Biochemist: The target is bacterial serine O-acetyltransferase, with this sequence: MLWLLSTLYGIQIHRKTKIGAGLKLNHGTCIIINGTAILGKNVTLHQFTTIGSWKNKAAIIGDNVIIGPRCSIVENVKIGNDVIIGAGSVVVNDLVDGSTAVGNPARVIKIYNKRI

The starting design is a 63-residue minibinder: SLMVEHVNVKSRAEMLAWIDEVMAELAKHPEVSKDDLEELYQIFMEMVERGDYNFYFIGFMPQ

Here is the predicted structure of the unmutated complex.
């Protein structure tokens, strides 16, 4: 059993899941991470967020990503570095580096804190 | 207690059985509201429809 997620650095949750150092689990209940997902360094996950798969492929997530509570990332998408995903978002498309995305479906509203 | 479980089942029936067990256990915990249970159940049922049976779950588990 892997109960040490909040304190682990670079240790993988599943043998096929690659999670970088610095993972944070804020209010860390009811979080679901598909075994094929790839997460970079310093990822923050909040409660009730699902990283699932589509056709047996899960998302690839970069470094310094903050994923708000109750988000759904169930497609095989590429999420760049320095991305912020707002609470309750449903991500169905790739998100470029520095994006802030919100909504269902998630839409980019900022890139590197510059409103678009 | 709050725990991490690796779930890797091979069938819909096994997945549904696991969901039933987890939902029953979570219902015992006052930290988990009825609204949260309903939301989680819908998430699990969407996973059943997608065949998403290999994952880590972070939540309250039977010991």
């Amino acid at each position: 059993m892997l109960w040490l997620l909040s304190t682990l650095y670079g240790i993988q949750i599943h043998r096929k899941t690659k999670i970088g150092a610095g993972l944070k689990l804020n209010h860390g209940t009811c979080i679901i991470i598909n075994g094929t997902a790839i997460l970079g360094k310093n990822v923050t996950l909040h409660q009730f967020t699902t990283i699932g798969s589509w056709k047996n492929k899960a998302a690839i997530i970069g470094d310094n990503v903050i994923i708000g509570p109750r988000c759904s990332i169930v497609e095989n998408v590429k999420i760049g570095n320095d991305v912020i995903i707002g609470a309750g978002s449903v991500v169905v498309n790739d998100l470029v580096d520095g994006s802030t995305a919100v909504g269902n479906p998630a839409r980019v509203i900022k890139i590197y804190n510059k409103r678009i | 207690s709050l725990m991490v479980e690796h779930v890797n089942v091979k069938s819909r029936a096994e997945m549904l059985a696991w969901i039933d067990e987890v939902m029953a256990e979570l219902a015992k915990h006052p930290e988990v509201s009825k609204d949260d249970l309903e939301e989680l159940y819908q998430i699990f049922m969407e996973m059943v429809e997608r065949g998403d049976y290999n994952f880590y779950f972070i939540g309250f588990m039977p010991q």

How does it sit?

Structural biologist: All the structures and outcomes here are computed predictions, not measurements. The binder's second strand, from Asn54 to Ile58, pairs with the target's backbone from Cys30 to Gly35. Binder Phe44, Met47, Phe55 and Phe57 gather around target Ile32. Binder Asp52 hydrogen-bonds to target Asn34 and Ser53, and binder Glu39 forms a salt bridge with target Arg70. Each design is compared with the template, the best one so far.

Biochemist: After D52L, does the binder bind more or less avidly?

Structural biologist: Less avidly, by prediction. Leucine cannot make the loop aspartate's hydrogen bonds to target Asn34 and the Ser53 backbone. That may be the cause, though this design cannot be placed reliably.

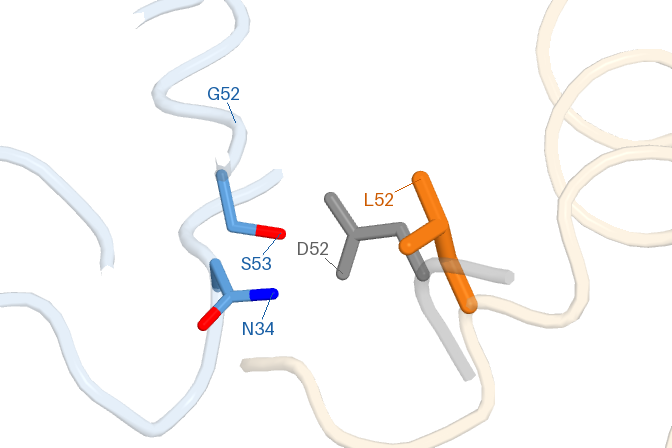
D52L beside target Asn34, Gly52 and Ser53, with the old side chain gray, the new one orange and target residues blue. Here and below, any dashes link polar atoms that lie close in one sampled model; the text follows the consensus of the predictions, so the two can differ.

Biochemist: Would I58L outcompete the template?

Structural biologist: Plausibly not; they are modelled as evenly matched. Leucine keeps the backbone bonds to target Cys30 and Ile31 and lies against Leu25 and Ile31, apparently a fair substitute. Ile58 stays.

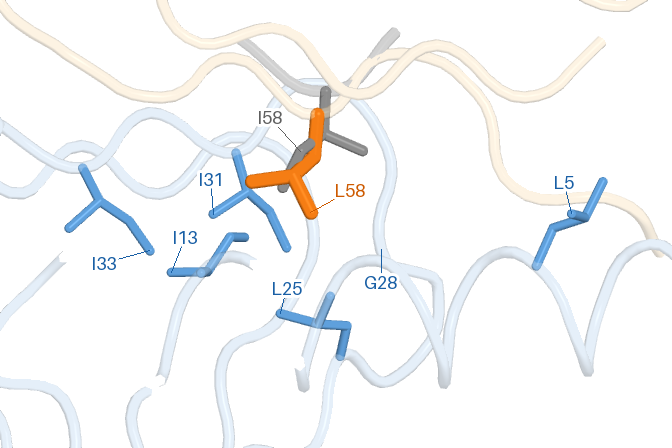
I58L among target Leu25, Ile31 and Ile33.

Biochemist: Good or bad for binding: M3Q/I58W?

Structural biologist: Neither, as computed. Tryptophan spreads across target Ile13, Leu25, Ile31 and Ile33, while binder position 3 has no lasting contact either way. The wider coverage brings the pair no evident gain, so neither change is kept.

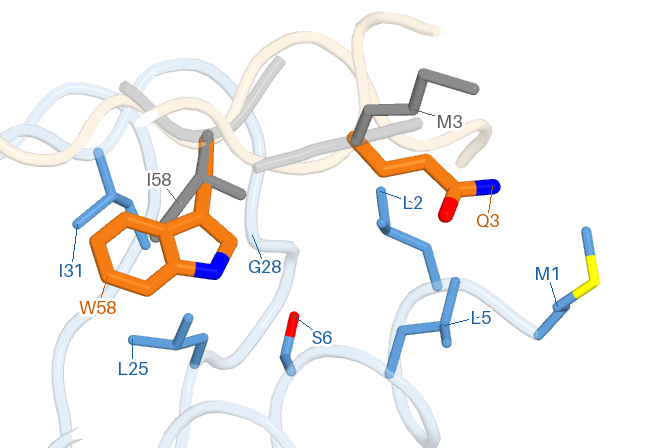
M3Q/I58W with target Leu5, Leu25 and Ile31.

Biochemist: How would binding shift with E39F/F57V?

Structural biologist: It is predicted to weaken, with no dependable pose. Phenylalanine cannot replace the salt bridge to target Arg70, and valine offers less surface than the ring that covers target Cys30 and Ile32. Either could be responsible.

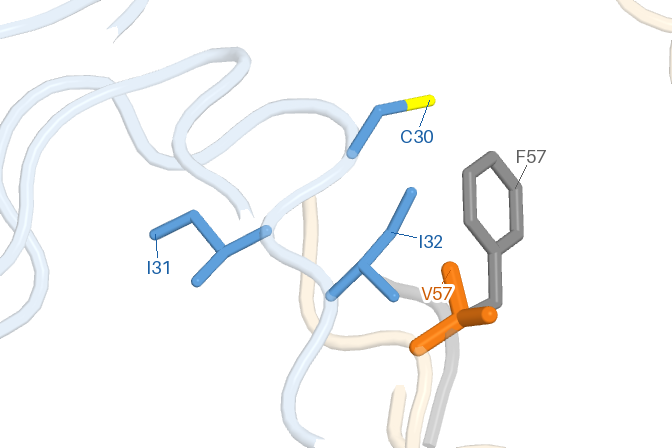
F57V beside target Cys30, Ile31 and Ile32.

Biochemist: After F44G, is binding more or less avid?

Structural biologist: Less avid, the prediction suggests, and the placement is uncertain. Glycine removes the side chain resting on target Ile32 and may also loosen the binder's second helix.

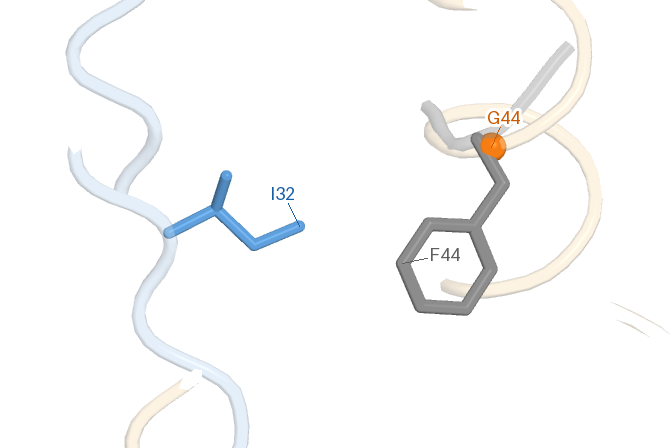
F44G beside target Ile32.

Biochemist: Would F44L/G51E outcompete the template?

Structural biologist: Yes, it is expected to, and it becomes the template. Leucine only grazes target Ile32, and binder position 51 makes no steady contact before or after. Elsewhere, binder Arg50 gains target Trp54, and binder Ile58 gains target Ile13. The binder may settle better, but neither change can be credited alone.

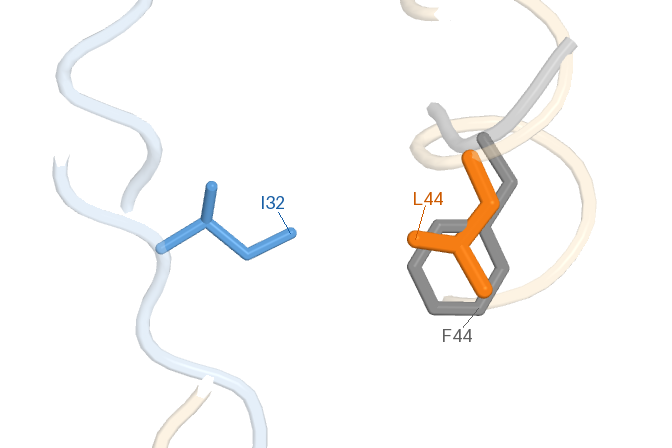
F44L beside target Ile32.

Biochemist: Good or bad for binding: D52E/M61F?

Structural biologist: Bad, by prediction. Glutamate still hydrogen-bonds to target Asn34 and Ser53, but binder Arg50 loses target Ser53 and Trp54. Binder position 61 trades target Leu5 for Thr29, and binder Val4 loses target Tyr9. The longer acid may disturb its neighbors, or the phenylalanine may be responsible.

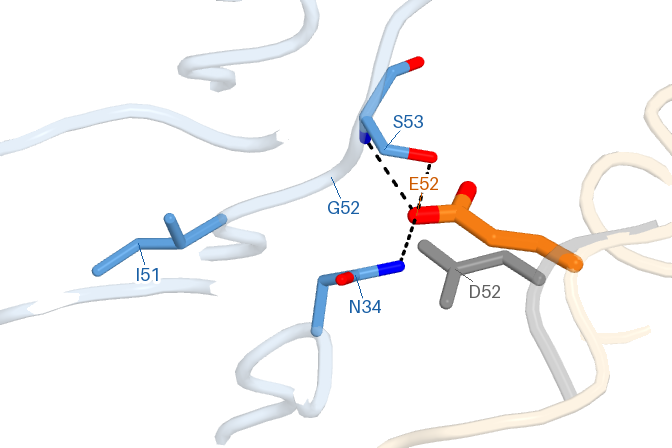
D52E near target Asn34, Gly52 and Ser53.

Biochemist: How would binding shift with I58M?

Structural biologist: It would likely weaken, as modelled. Methionine retains the strand pairing and meets target Leu25 and Ile31, but gives up Ile13 and Gly28. A flexible, unbranched chain perhaps fits this patch less snugly.

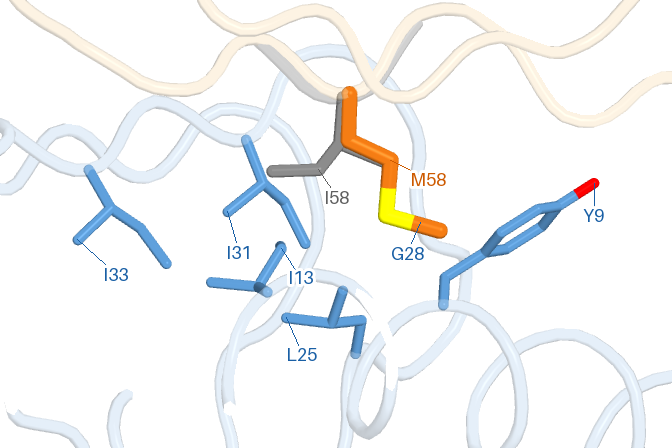
I58M among target Ile13, Leu25, Gly28 and Ile31.

Biochemist: After F60P, does it bind more or less avidly?

Structural biologist: Far more avidly, by prediction, so Pro60 joins the template. Phenylalanine leans on target Thr29, whereas proline hardly reaches it, and binder Leu2 gains target Gly28. These contacts scarcely explain so large a gain; proline may stiffen the backbone in a useful shape.

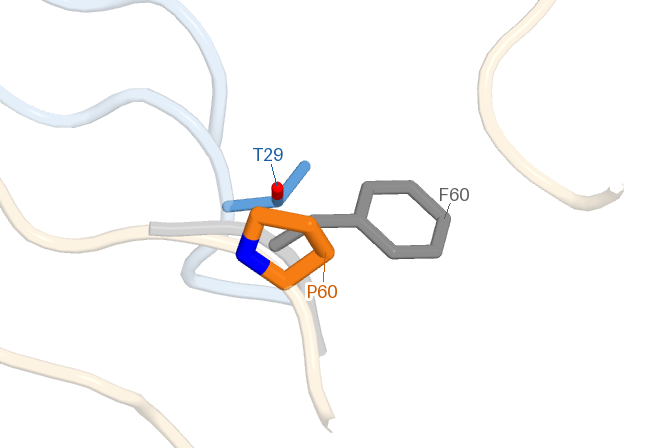
F60P beside target Thr29.

Biochemist: Would V4M/V32M outcompete the template?

Structural biologist: Yes, the prediction says it would, and both changes carry forward. On the binder's first strand, Met4 meets target Ile13 and Lys16, where valine meets Tyr9 and Ile13. In a binder loop, Met32 reaches target Cys30, where valine has no steady partner. Extra reach could help at either site.

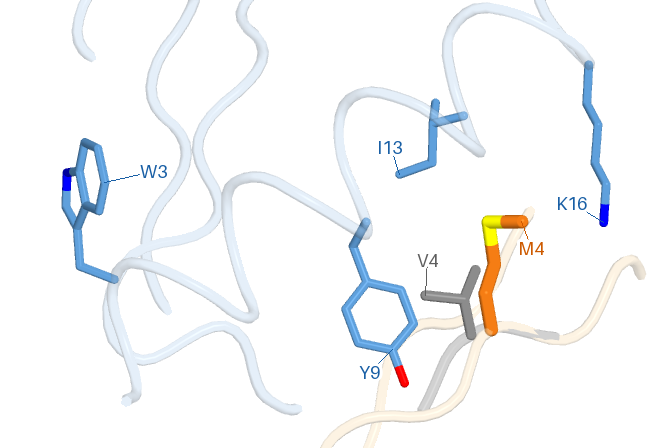
V4M near target Tyr9, Ile13 and Lys16.

Biochemist: Good or bad for binding: I58Q?

Structural biologist: Bad, as computed. The backbone bonds survive, but the side chain no longer rests on target Ile31, and binder Leu2 loses target Gly28 and Thr29. A polar amide probably suits this greasy patch poorly.

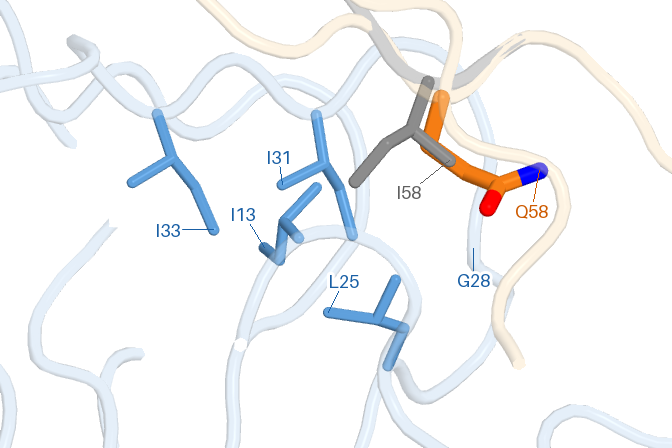
I58Q among target Leu25, Gly28 and Ile31.

Biochemist: How would binding shift with M3W/R50M?

Structural biologist: It is expected to weaken greatly. Binder Arg50 lies against target Trp54 and Val74 and hydrogen-bonds to the Ser53 backbone; methionine merely brushes Ser53. Binder position 3 also loses its backbone bond to target Tyr9, so both changes may contribute.

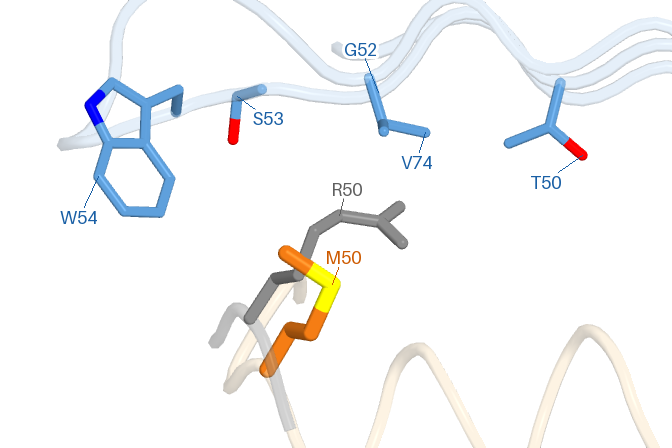
R50M near target Ser53, Trp54 and Val74.

Biochemist: After L2M/M4E, is binding more or less avid?

Structural biologist: Far less avid, by prediction, with no trustworthy pose. In the template, binder Leu2 covers target Tyr9, Gly28 and Thr29, and binder Met4 covers target Ile13 and Lys16. A charge beside Ile13 may be costly even with Lys16 nearby, and leucine's shape may matter too.

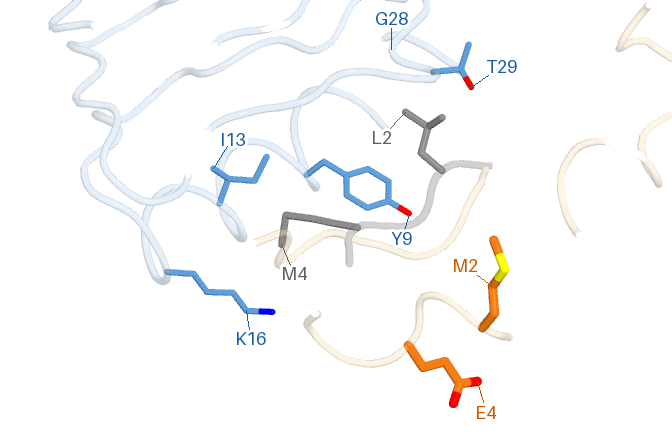
L2M/M4E laid onto the template's pose, near target Tyr9, Ile13, Lys16 and Thr29.

Biochemist: Would D36F/I58F outcompete the template?

Structural biologist: No, it is predicted to lose heavily. Binder position 36 still touches target Phe48, and Phe58 adds target Ile13 and Ile33. However, binder Met32 and Glu39 lose target Cys30 and Phe48 respectively, and binder Asp52 loses a bond to target Ser53. The added bulk may unseat other parts of the interface.

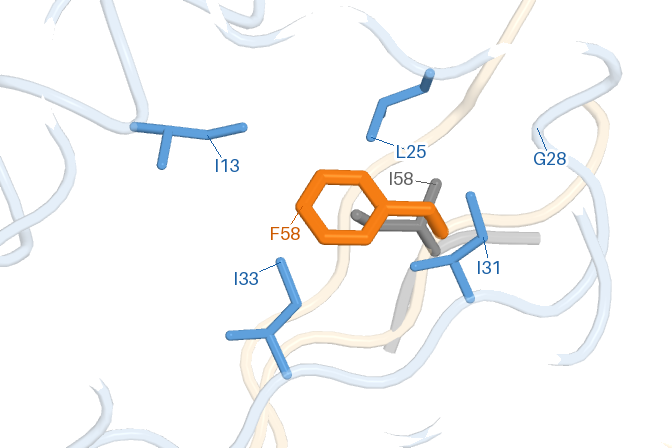
I58F among target Ile13, Leu25, Ile31 and Ile33.

Biochemist: Good or bad for binding: E39D/F57Y?

Structural biologist: Very bad, as modelled. The shorter acid loses target Phe48 and the salt bridge to Arg70. Tyrosine only skims target Cys30 and Ile32, where phenylalanine sits firmly, perhaps because its hydroxyl is hard to bury. The two effects cannot be separated.

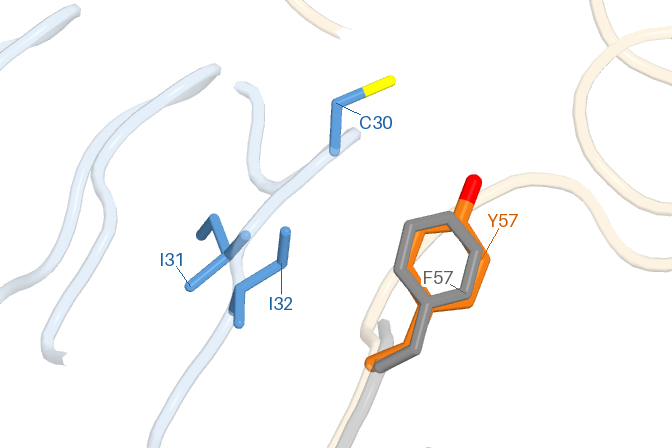
F57Y beside target Cys30, Ile31 and Ile32.

Biochemist: How would binding shift with E51D/I58Q?

Structural biologist: It is predicted to weaken sharply, and no pose is reliable. Binder Glu51 has no steady contact to lose, while glutamine again replaces the hydrocarbon against target Leu25 and Ile31. The contacts do not explain why this fares worse than I58Q alone.

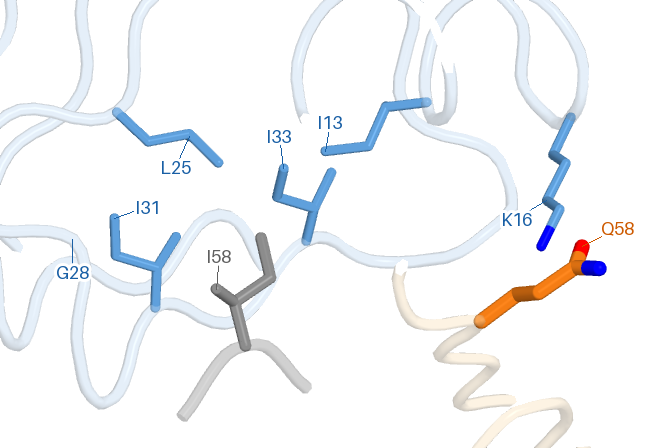
I58Q laid onto the template's pose, near target Leu25 and Ile31.

Biochemist: After M32V/D52Q, does it bind more or less avidly?

Structural biologist: Much less avidly, as computed. Valine gives up target Cys30, and glutamine makes only glancing contact with target Asn34 and Ser53. The binder shifts, and its Asn54 loses a backbone bond to target Asn34. Both loops seem to lose their footing.

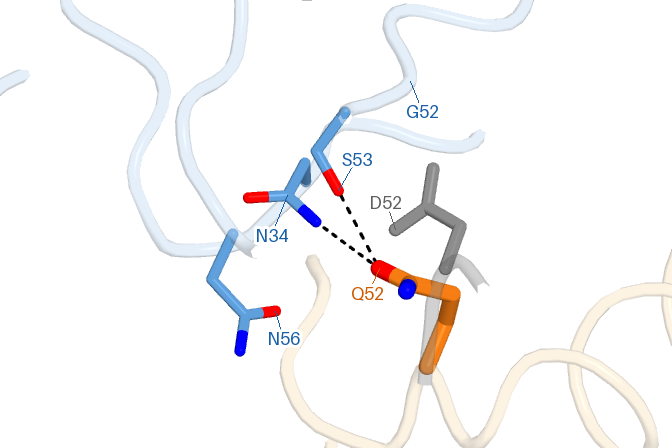
D52Q near target Asn34, Gly52 and Ser53.

Biochemist: Would L2E/D52T outcompete the template?

Structural biologist: No, it is expected to lose by a wide margin. Binder position 2 lets go of target Tyr9, Gly28 and Thr29, and position 52 of target Asn34, Gly52 and Ser53. The pose moves and the salt bridge to target Arg70 breaks, suggesting that one or both positions anchor the binder.

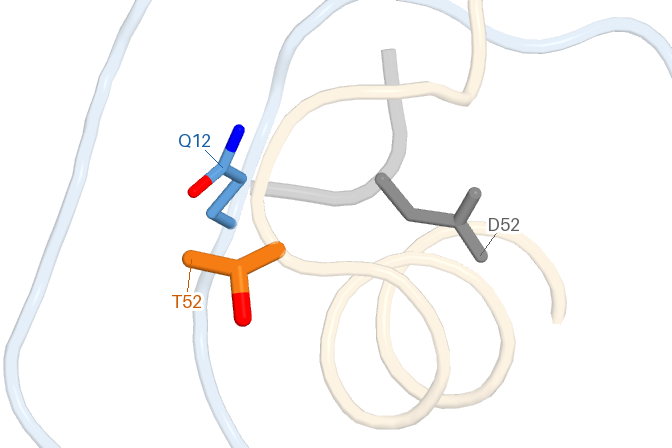
D52T near target Gln12, with the template laid onto the new pose.

Biochemist: Good or bad for binding: L44R?

Structural biologist: Very bad, by prediction, with no convincing placement. Although leucine has little contact with target Ile32, arginine would bring a charge into the hydrophobic cluster there and might disrupt the binder's own fold.

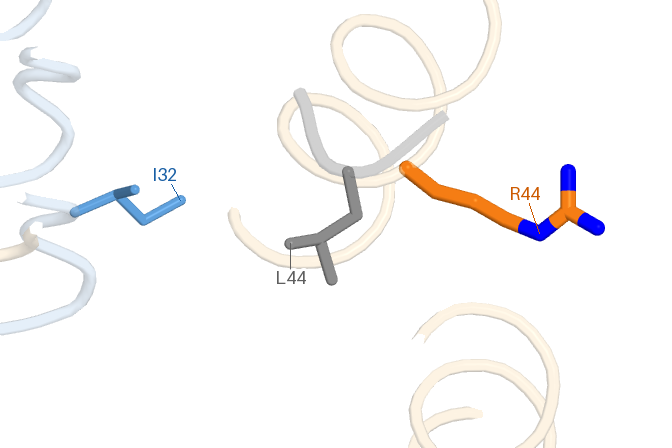
L44R laid onto the template's pose, beside target Ile32.

Biochemist: Which design ranks best overall?

Structural biologist: The one carrying V4M/V32M/F44L/G51E/F60P. It has a confidently modelled interface and is predicted to bind far better than the start. Its sequence is: SLMMEHVNVKSRAEMLAWIDEVMAELAKHPEMSKDDLEELYQILMEMVEREDYNFYFIGPMPQ

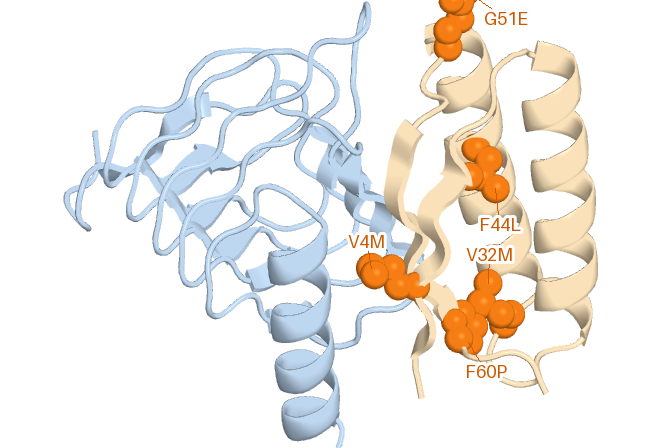
The whole final complex, with the target pale blue, the binder pale orange and side chains that differ from the start as orange spheres.

Biochemist: What does this target want from a binder?

Structural biologist: The predictions favor a strand paired with target Cys30 to Gly35, flanked by hydrophobic side chains. Binder Met47, Phe55 and Phe57 cover target Ile32, with a nonpolar residue nearby at 44, while binder Met32 and Leu40 meet target Cys30. Binder position 58 suits isoleucine or leucine over methionine or glutamine, and designs with rings there show no gain. Leu2 and Met4 hold the binder's first strand against the target, and proline is strongly preferred to phenylalanine at 60.

They also favor precise polar contacts: binder Asp52 with target Asn34 and Ser53, binder Arg50 with target Ser53, and binder Glu39 with target Arg70. Designs that alter the length or chemistry of those side chains rank lower, as do those with charges at binder positions 2, 4 or 44, glycine at 44, or valine or tyrosine at 57. Many of these preferences rest on paired changes, so the firmest concern binder positions 44, 52, 58 and 60.